The target was a divergent 4Fe-4S mono-cluster domain-containing protein from Bacillota; the sequence used may be only one domain of it. Proteins of this family typically hold an iron-sulfur cluster through cysteine side chains.

Target sequence: MGLKEYKGEKITVYFDGEICEHAAECVKGLPEVFNVKARPWISLDKADAKKVVEVIDRCPSRALTYKI

The binder was a nanobody, a single antibody domain that reaches its target mainly through three loops, CDR1 to CDR3. Residues are numbered sequentially along each chain as shown.

Starting binder sequence: QVQLQESGGGLVQAGGSLRLSCAASERTDDILAMGWFRQGPGKEREFAAAIIWIFGNTYYADSVKGRFTISRDNDKNTVYLQMNSLKPDDTAVYYCAAQPQTSRYRYYRDDGYAYWGQGTQVTVSS

A model of the two together, with the target as the first chain:
Amino acid sequence: MGLKEYKGEKITVYFDGEICEHAAECVKGLPEVFNVKARPWISLDKADAKKVVEVIDRCPSRALTYKI
Amino acid sequence: QVQLQESGGGLVQAGGSLRLSCAASERTDDILAMGWFRQGPGKEREFAAAIIWIFGNTYYADSVKGRFTISRDNDKNTVYLQMNSLKPDDTAVYYCAAQPQTSRYRYYRDDGYAYWGQGTQVTVSS
Repeated sequence: MGLKEYKGEKITVYFDGEICEHAAECVKGLPEVFNVKARPWISLDKADAKKVVEVIDRCPSRALTYKI
Repeated sequence: QVQLQESGGGLVQAGGSLRLSCAASERTDDILAMGWFRQGPGKEREFAAAIIWIFGNTYYADSVKGRFTISRDNDKNTVYLQMNSLKPDDTAVYYCAAQPQTSRYRYYRDDGYAYWGQGTQVTVSS
């Protein structure tokens, strides 16, 4: 199980690294949160949680999920 | 544990409007999204609209976009579907459903919804 957890103040994002569906490509429009060149590549410290939800929900990859 | 009750269905002429309500039996902090699905005569159940409970993001099937509006009332644990410019093809049983925070399915997938109402009939006459 390769489910990785990224916690923010208002949202937790999960990434399943075993799903190879190019998740980073469909969320690159929110680079302050999703940046493949950063470690960690998902940073929720100052994220607009409503915008994160919108971007993940519109991404066809199932590698990214969340809970609120 | 969440029980859902739809209301507001009925018979309406084409071009008319209806407002459906769905009351949830208890607080919804374990709920990620509320959705409306519909099943017309001889058809499979299909997604119509969804709202992310806490943040209020809304999503619509292409067939209803611009005519239907989903909304919520924070004080009453209730979600609404305002249906305008109704067409005979909108005739269906409309189901309210709730998606738990544990779901890993997207808002449009009925597989991701754990709680379902009994449905309310909407009939649009020409």

Every structure and every verdict on binding below was computed; nothing was measured in a laboratory.

The modelled site combined a helical stretch of the target (Ala49 to Arg58), the loop after it (Cys59 to Arg62), and strand residues Tyr14 and Thr65 to Lys67, with Ile68 at the end of the chain. It offered a greasy patch around Val53 and Ile68, an acid at Asp57, and exposed backbone along the loop. In the starting binder, CDR1 Leu32 and CDR2 Ile52, Ile54 and Phe55 covered the greasy patch. CDR2 Asn57 and Tyr59 reached Lys50 and Asp57. CDR3 supplied Gln101, Arg104, Arg106 and Tyr107. Each mutant was compared with the running best, which at first was this starting binder.

## Mutant 1: p.Tyr107Ser

This swap was in CDR3. The binder's Tyr107 rested its ring against the target's Asp57. Serine is much smaller, but it can still form hydrogen bonds.

The swap was predicted to weaken binding, and the running best stayed as it was. Ser107 did hydrogen-bond to Asp57, while binder Arg104 lost its packing on target Thr65. The likely reason is lost contact area: one hydrogen bond did not seem to make up for a whole aromatic ring.

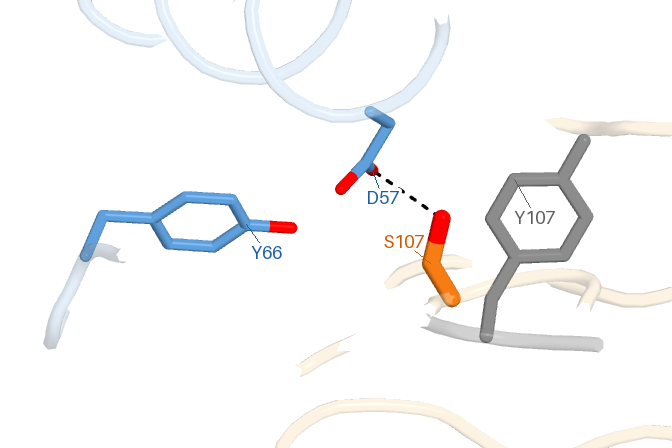
Close-up of p.Tyr107Ser, with the old side chain in gray, the new one in orange, and target residues Asp57 and Tyr66 in blue. Each close-up shows one of several predicted models, with close polar atoms joined by dashes; the discussion ignores those that don't recur across predictions.

## Mutant 2: p.Tyr105Gln

Also in CDR3, the binder's Tyr105 made only a glancing contact with the target's Arg62. Glutamine replaced the ring with a shorter, polar, uncharged chain.

Predicted binding was essentially unchanged, so the swap was not carried forward. Gln105 had no lasting contact with the target. With so little touching beforehand, there was probably little to lose.

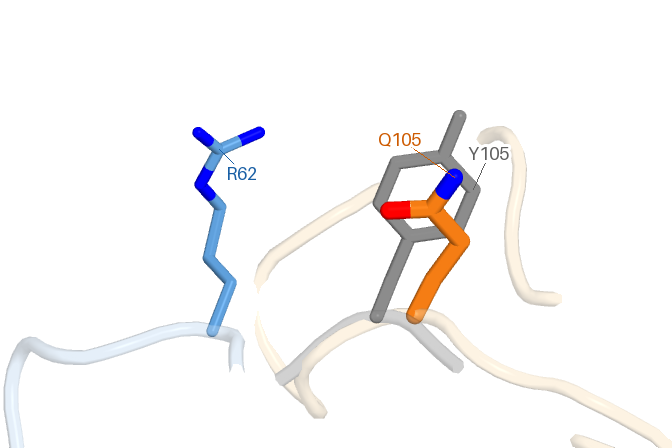
Close-up of p.Tyr105Gln beside target Arg62.

## Mutant 3: p.Arg106Lys

The binder's Arg106 reached into the target's loop, where its side chain hydrogen-bonded to the backbone of Ile56, Cys59, Ser61 and Leu64. Lysine keeps the positive charge but has a smaller head with fewer hydrogen-bonding groups.

The modelled interaction got stronger, and p.Arg106Lys joined the running best. Lys106 kept the hydrogen bonds to the backbone of Ile56, Cys59 and Ser61 and lost the one to Leu64. The contacts show why the swap was tolerated, but not why it was an improvement.

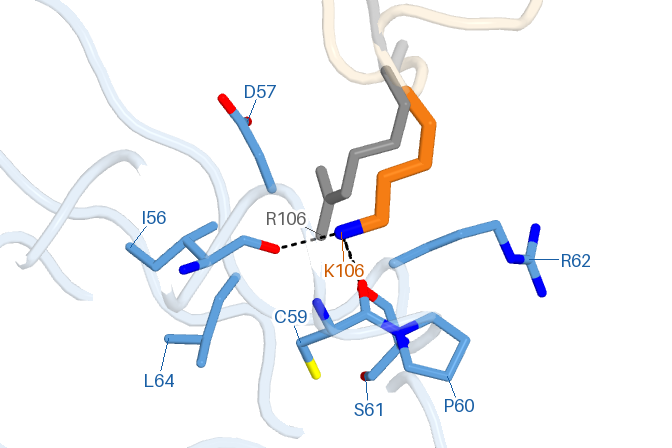
Close-up of p.Arg106Lys with target residues Ile56, Asp57, Cys59, Pro60, Ser61, Arg62 and Leu64.

## Mutant 4: p.Tyr107Asp

Tyr107 still packed against target Asp57 in the new running best. Here aspartate took its place, giving up the ring for a short, negatively charged side chain.

The swap was predicted to weaken binding greatly, and it was dropped. The model gave no trustworthy placement for Asp107, so its contacts can't be read. Repulsion between two acids, along with the missing ring, is a plausible cause.

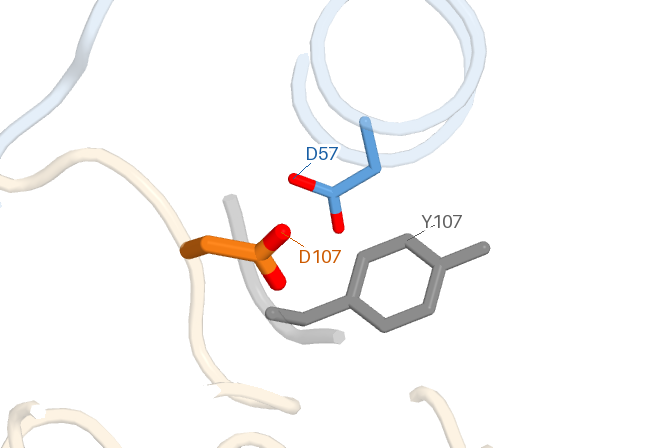
Close-up of p.Tyr107Asp and target Asp57.

## Mutant 5: p.Thr102Ile + p.Ser103Pro

These neighbors in CDR3 had no lasting contact with the target. Isoleucine is greasier than threonine, and proline is more rigid than serine.

Together the swaps were predicted to strengthen binding, and both entered the running best. Ile102 packed against target Tyr14 and Lys67, and its backbone hydrogen-bonded with the backbone of Tyr66. The backbone of Pro103 hydrogen-bonded to Thr65, although Arg104 lost its packing on that same residue. A stretch that had been idle now met the target's strand, which probably helped; the share owed to each swap is unknown.

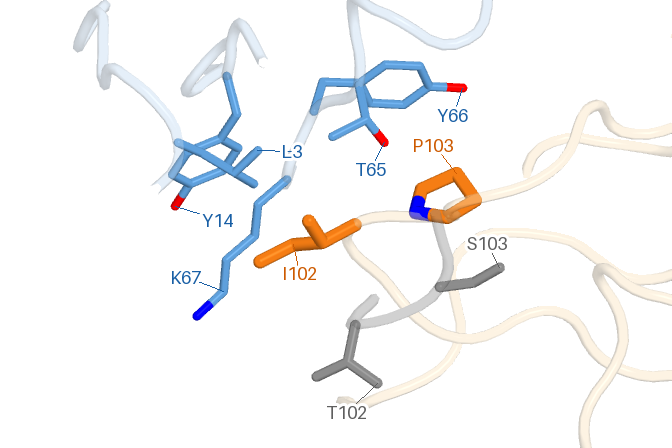
Close-up of p.Thr102Ile + p.Ser103Pro with target residues Leu3, Tyr14, Thr65, Tyr66 and Lys67.

## Mutant 6: p.Tyr105Phe

In the updated running best, Tyr105 lay more firmly against target Arg62. Phenylalanine keeps the ring and removes only the hydroxyl.

The prediction barely moved, and the running best was kept. Phe105 packed on Arg62 just as tyrosine had, which suggests that the hydroxyl contributed little.

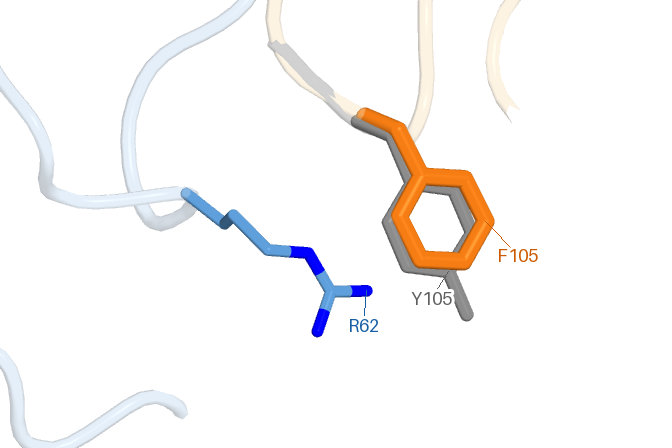
Close-up of p.Tyr105Phe beside target Arg62.

## Mutant 7: p.Asn57Trp

In CDR2, the binder's Asn57 packed on target Lys50, and its side chain hydrogen-bonded to that residue's backbone. Tryptophan offered a far larger aromatic surface.

The modelled interaction got much weaker, and the swap was rejected. Trp57 packed on Ala49, Lys50 and Val53, but the Asn57 hydrogen bond was gone. Nearby, Ile52 lost its packing on Val53, and Phe55 lost both its packing on Ala49 and its backbone hydrogen bond to Lys50. The large ring probably crowded out neighbors that had been well placed.

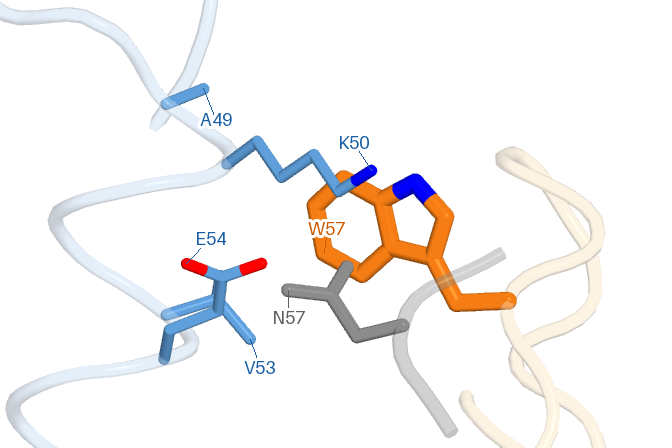
Close-up of p.Asn57Trp with target residues Ala49, Lys50, Val53 and Glu54.

## Mutant 8: p.Arg104Gly + p.Tyr108Phe

Both positions are in CDR3. Arg104 only brushed target Arg62, and Tyr108 only brushed Pro60. Glycine removed the first side chain entirely; phenylalanine cost the second its hydroxyl.

The pair was predicted to weaken binding severely, so neither swap was kept. The backbone of Gly104 hydrogen-bonded to Arg62, while Phe108 had no lasting contact. Binder Arg109 now sat near Arg62, placing like charges together. Tyr59 lost its packing on Arg58, and Ile102 lost both Tyr14 and its backbone pairing with Tyr66. Glycine's flexibility may have loosened the loop, but the two swaps cannot be separated.

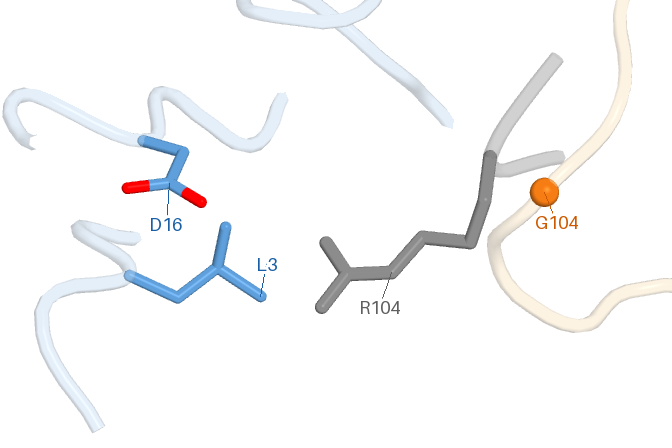
Close-up of p.Arg104Gly with target residues Leu3 and Asp16.

## Mutant 9: p.Tyr105Gln

This swap had been tried on the starting binder. It was now made with Lys106, Ile102 and Pro103 in place, and with Tyr105 packed on target Arg62.

This time the modelled interaction got stronger, and p.Tyr105Gln was carried forward. Gln105 itself scarcely met Arg62. Instead, Lys106 packed on Arg62 and Arg104 packed on Leu3. A smaller residue at 105 may have given its neighbors room, which would also suggest that the value of a swap depends on its surroundings.

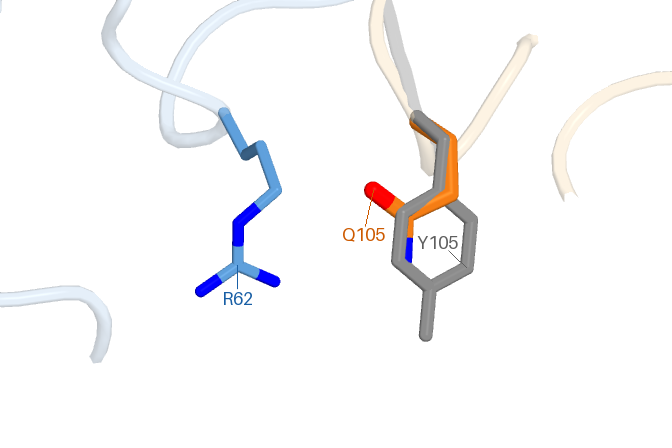
Close-up of p.Tyr105Gln beside target Arg62, in the updated binder.

## Mutant 10: p.Ile52Tyr + p.Tyr59Phe

Both swaps were in CDR2. Ile52 packed on target Val53. Tyr59 packed on Asp57 and Arg58 and also hydrogen-bonded to Asp57. The first swap brought in a larger, more polar side chain; the second removed a hydroxyl.

Binding was predicted to be far weaker, and the running best stood. Neither new side chain could be placed with confidence. Phenylalanine cannot make tyrosine's hydrogen bond to Asp57, which may be part of the cost, but the effect of each swap remains unknown.

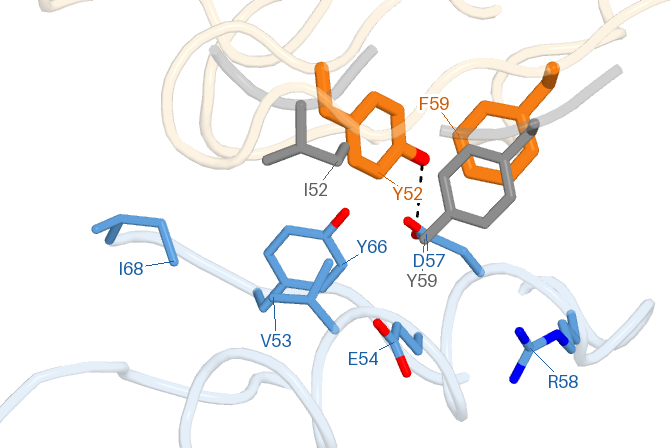
Close-up of p.Ile52Tyr + p.Tyr59Phe with target residues Val53, Glu54, Asp57, Arg58, Tyr66 and Ile68.

## Mutant 11: p.Ile52Glu + p.Tyr59Phe

The same two positions were changed again, with the same roles at stake: Ile52 on Val53, and Tyr59 on Asp57 and Arg58. Position 52 now received a negative charge.

The modelled interaction again got much weaker, and the pair was discarded. The model was unsure of both new side chains. A charged group is a poor partner for greasy Val53, and the Tyr59 hydroxyl was missing once more; either could have contributed.

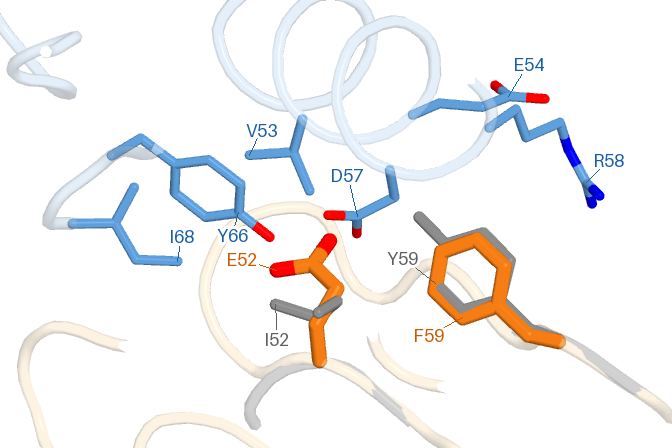
Close-up of p.Ile52Glu + p.Tyr59Phe, with the mutant laid onto the earlier binder's pose and target residues Val53, Glu54, Asp57, Arg58, Tyr66 and Ile68 drawn.

## Mutant 12: p.Ile102Tyr

Ile102 packed on target Tyr14 and Lys67 and paired backbone to backbone with Tyr66. Tyrosine brought a ring and a hydroxyl in place of a compact greasy chain.

The swap was predicted to weaken binding greatly and was not kept. Tyr102 held no lasting contact. Arg104 gained packing on Thr65 and Tyr66 but lost Leu3; Gln101 lost its packing on Lys67, and Pro103 its backbone hydrogen bond to Thr65. The bulkier side chain probably did not fit where isoleucine had.

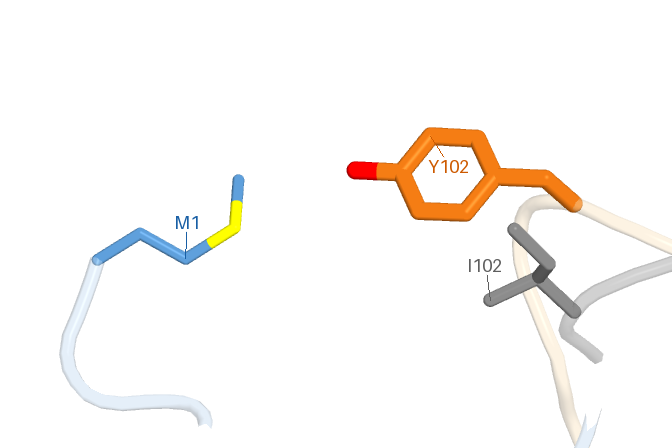
Close-up of p.Ile102Tyr, with the old binder laid onto the new pose and target Met1 drawn.

## Mutant 13: p.Ile52Asn

This mutant changed position 52 alone. Ile52 packed on target Val53; asparagine is polar and slightly smaller.

Predicted binding dropped sharply, leaving the running best in place. Asn52 made only light contact with Val53, Tyr66 and Ile68. Also lost were Phe55's backbone hydrogen bond to Lys50, Gln101's packing on Lys67, and the salt bridge between binder Arg104 and target Asp16. A polar side chain likely suits this greasy spot poorly.

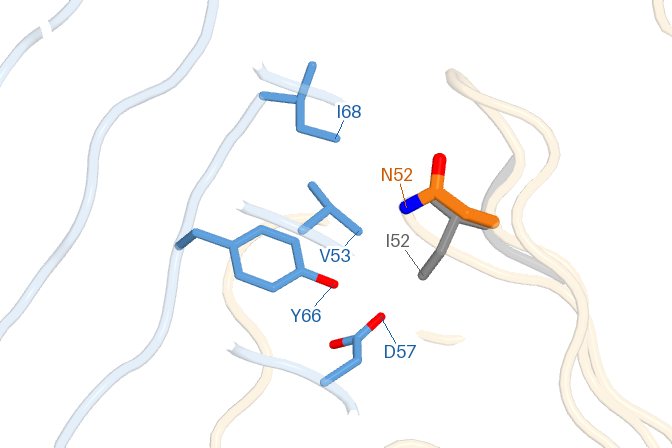
Close-up of p.Ile52Asn with target residues Val53, Asp57, Tyr66 and Ile68.

## Mutant 14: p.Ile102Tyr + p.Lys106Val

Ile102 held target Tyr14, Lys67 and the Tyr66 backbone. The side chain of Lys106 hydrogen-bonded to the backbone of Ile56, Cys59 and Ser61 and packed on Pro60 and Arg62. Valine is short, greasy and uncharged.

The pair was predicted to weaken binding by a wide margin, and it was set aside. Neither new side chain had a dependable position. Valine cannot make lysine's hydrogen bonds, but p.Ile102Tyr had already done badly alone, so valine's share is unclear.

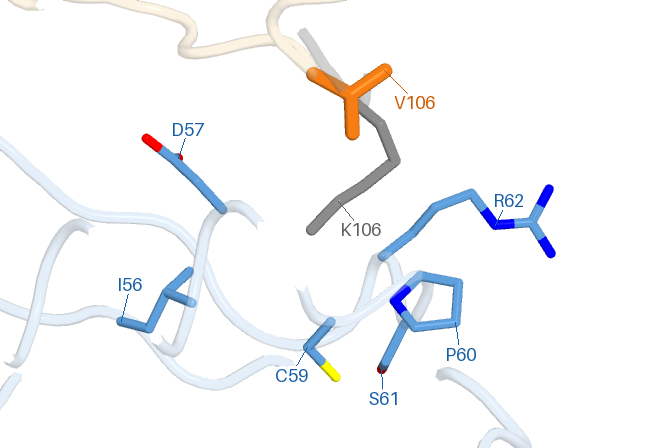
Close-up of p.Lys106Val with target residues Ile56, Asp57, Cys59, Pro60, Ser61 and Arg62.

## Mutant 15: p.Tyr107Arg

Tyr107 packed on target Asp57. Arginine is long and positively charged, so it might have been expected to attract that acid.

Even so, the modelled interaction got far weaker, and tyrosine stayed. Arg107 could not be placed reliably. Opposite charge evidently wasn't enough; the lost aromatic ring is the simplest explanation shared with serine and aspartate here.

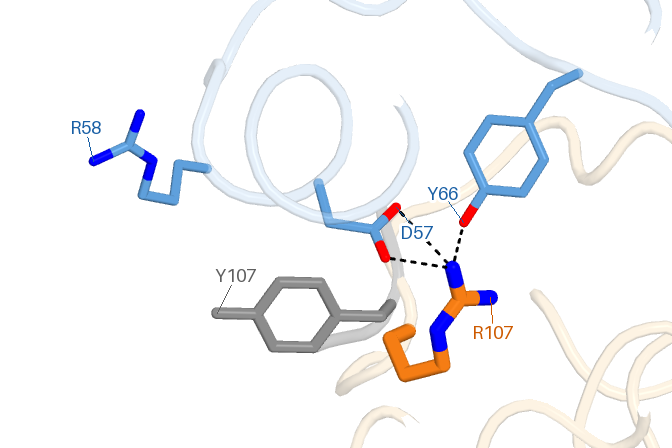
Close-up of p.Tyr107Arg with target residues Asp57, Arg58 and Tyr66.

## Mutant 16: p.Phe55Leu + p.Pro103Glu

CDR2 Phe55 packed on target Ala49, Lys50, Val53 and Ile68, and its backbone hydrogen-bonded to Lys50. In CDR3, the backbone of Pro103 hydrogen-bonded to Thr65. Leucine is greasy but has no ring; glutamate is flexible and negatively charged.

Together they were predicted to weaken binding strongly, and neither was adopted. Leu55 still packed on Ala49, Val53 and Ile68 but lost both contacts with Lys50. Glu103 held nothing steadily, and Tyr59 lost its packing on Arg58. Leucine's smaller surface may have mattered, though the blame cannot be divided.

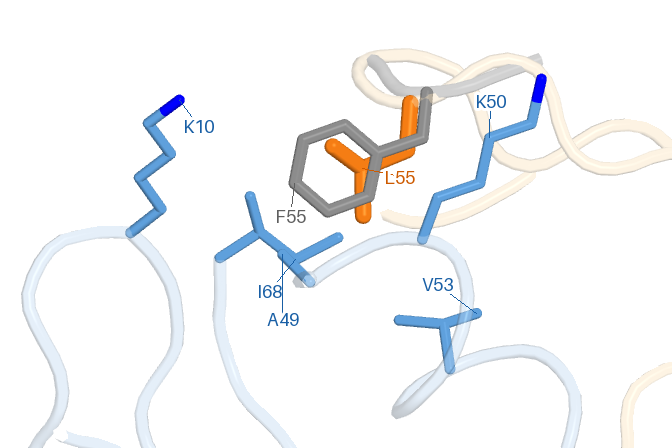
Close-up of p.Phe55Leu with target residues Lys10, Ala49, Lys50, Val53 and Ile68.

## Mutant 17: p.Lys106Phe

The side chain of Lys106 hydrogen-bonded to the backbone of Ile56, Cys59 and Ser61 and packed on Pro60 and Arg62. Phenylalanine offered a broad ring with no charge.

The swap was predicted to weaken binding greatly, and lysine was retained. Phe106 packed on Pro60, Ser61 and Arg62, but all of the side-chain hydrogen bonds disappeared. Arg104 regained Thr65, while Ile102 lost Tyr14 and its pairing with Tyr66, and Pro103 lost its bond to Thr65. Packing alone probably could not replace lysine's polar contacts.

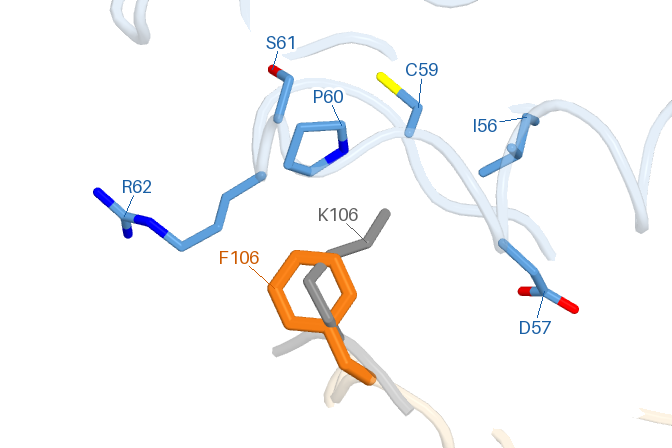
Close-up of p.Lys106Phe with target residues Ile56, Asp57, Cys59, Pro60, Ser61 and Arg62.

## The overall best

The last running best was the one set by mutant 9. It carried p.Thr102Ile, p.Ser103Pro, p.Tyr105Gln and p.Arg106Lys, and its predicted binding was far stronger than the starting binder's.

Final binder sequence: QVQLQESGGGLVQAGGSLRLSCAASERTDDILAMGWFRQGPGKEREFAAAIIWIFGNTYYADSVKGRFTISRDNDKNTVYLQMNSLKPDDTAVYYCAAQPQIPRQKYYRDDGYAYWGQGTQVTVSS

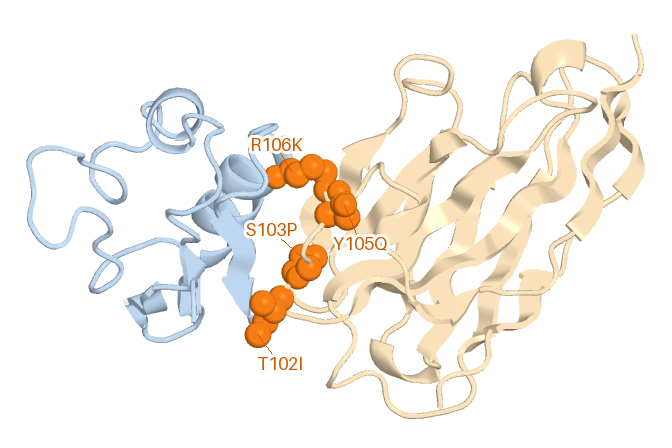
The whole final complex, with the target in pale blue, the binder in pale orange, and the side chains that differ from the start as orange spheres.

## What this target wants from a binder

The predictions favor a greasy CDR2 surface over Val53 and Ile68. Position 52 wants isoleucine: asparagine alone did badly, as did tyrosine and glutamate in pairs. Phe55 is probably best kept, though leucine was tested only alongside another swap. Position 57 favors a compact asparagine that can hydrogen-bond to the Lys50 backbone, not a bulky ring. Tyr59 appears useful for its bond to Asp57, but was never tested alone.

In CDR3, position 102 favors isoleucine against Tyr14 and Lys67, and tyrosine is best avoided. Proline at 103 came in with that isoleucine, so its own worth is unproven. Position 105 tolerates change, and glutamine helped only once its neighbors had changed. Position 106 favors a positively charged side chain that hydrogen-bonds to the loop backbone, with lysine preferred to arginine and phenylalanine a poor substitute. Position 107 wants tyrosine's ring against Asp57; small, acidic and basic replacements all fell short. Arg104 is worth keeping for its contacts with Asp16 and Leu3, but with some doubt, since its removal was tested only in a pair.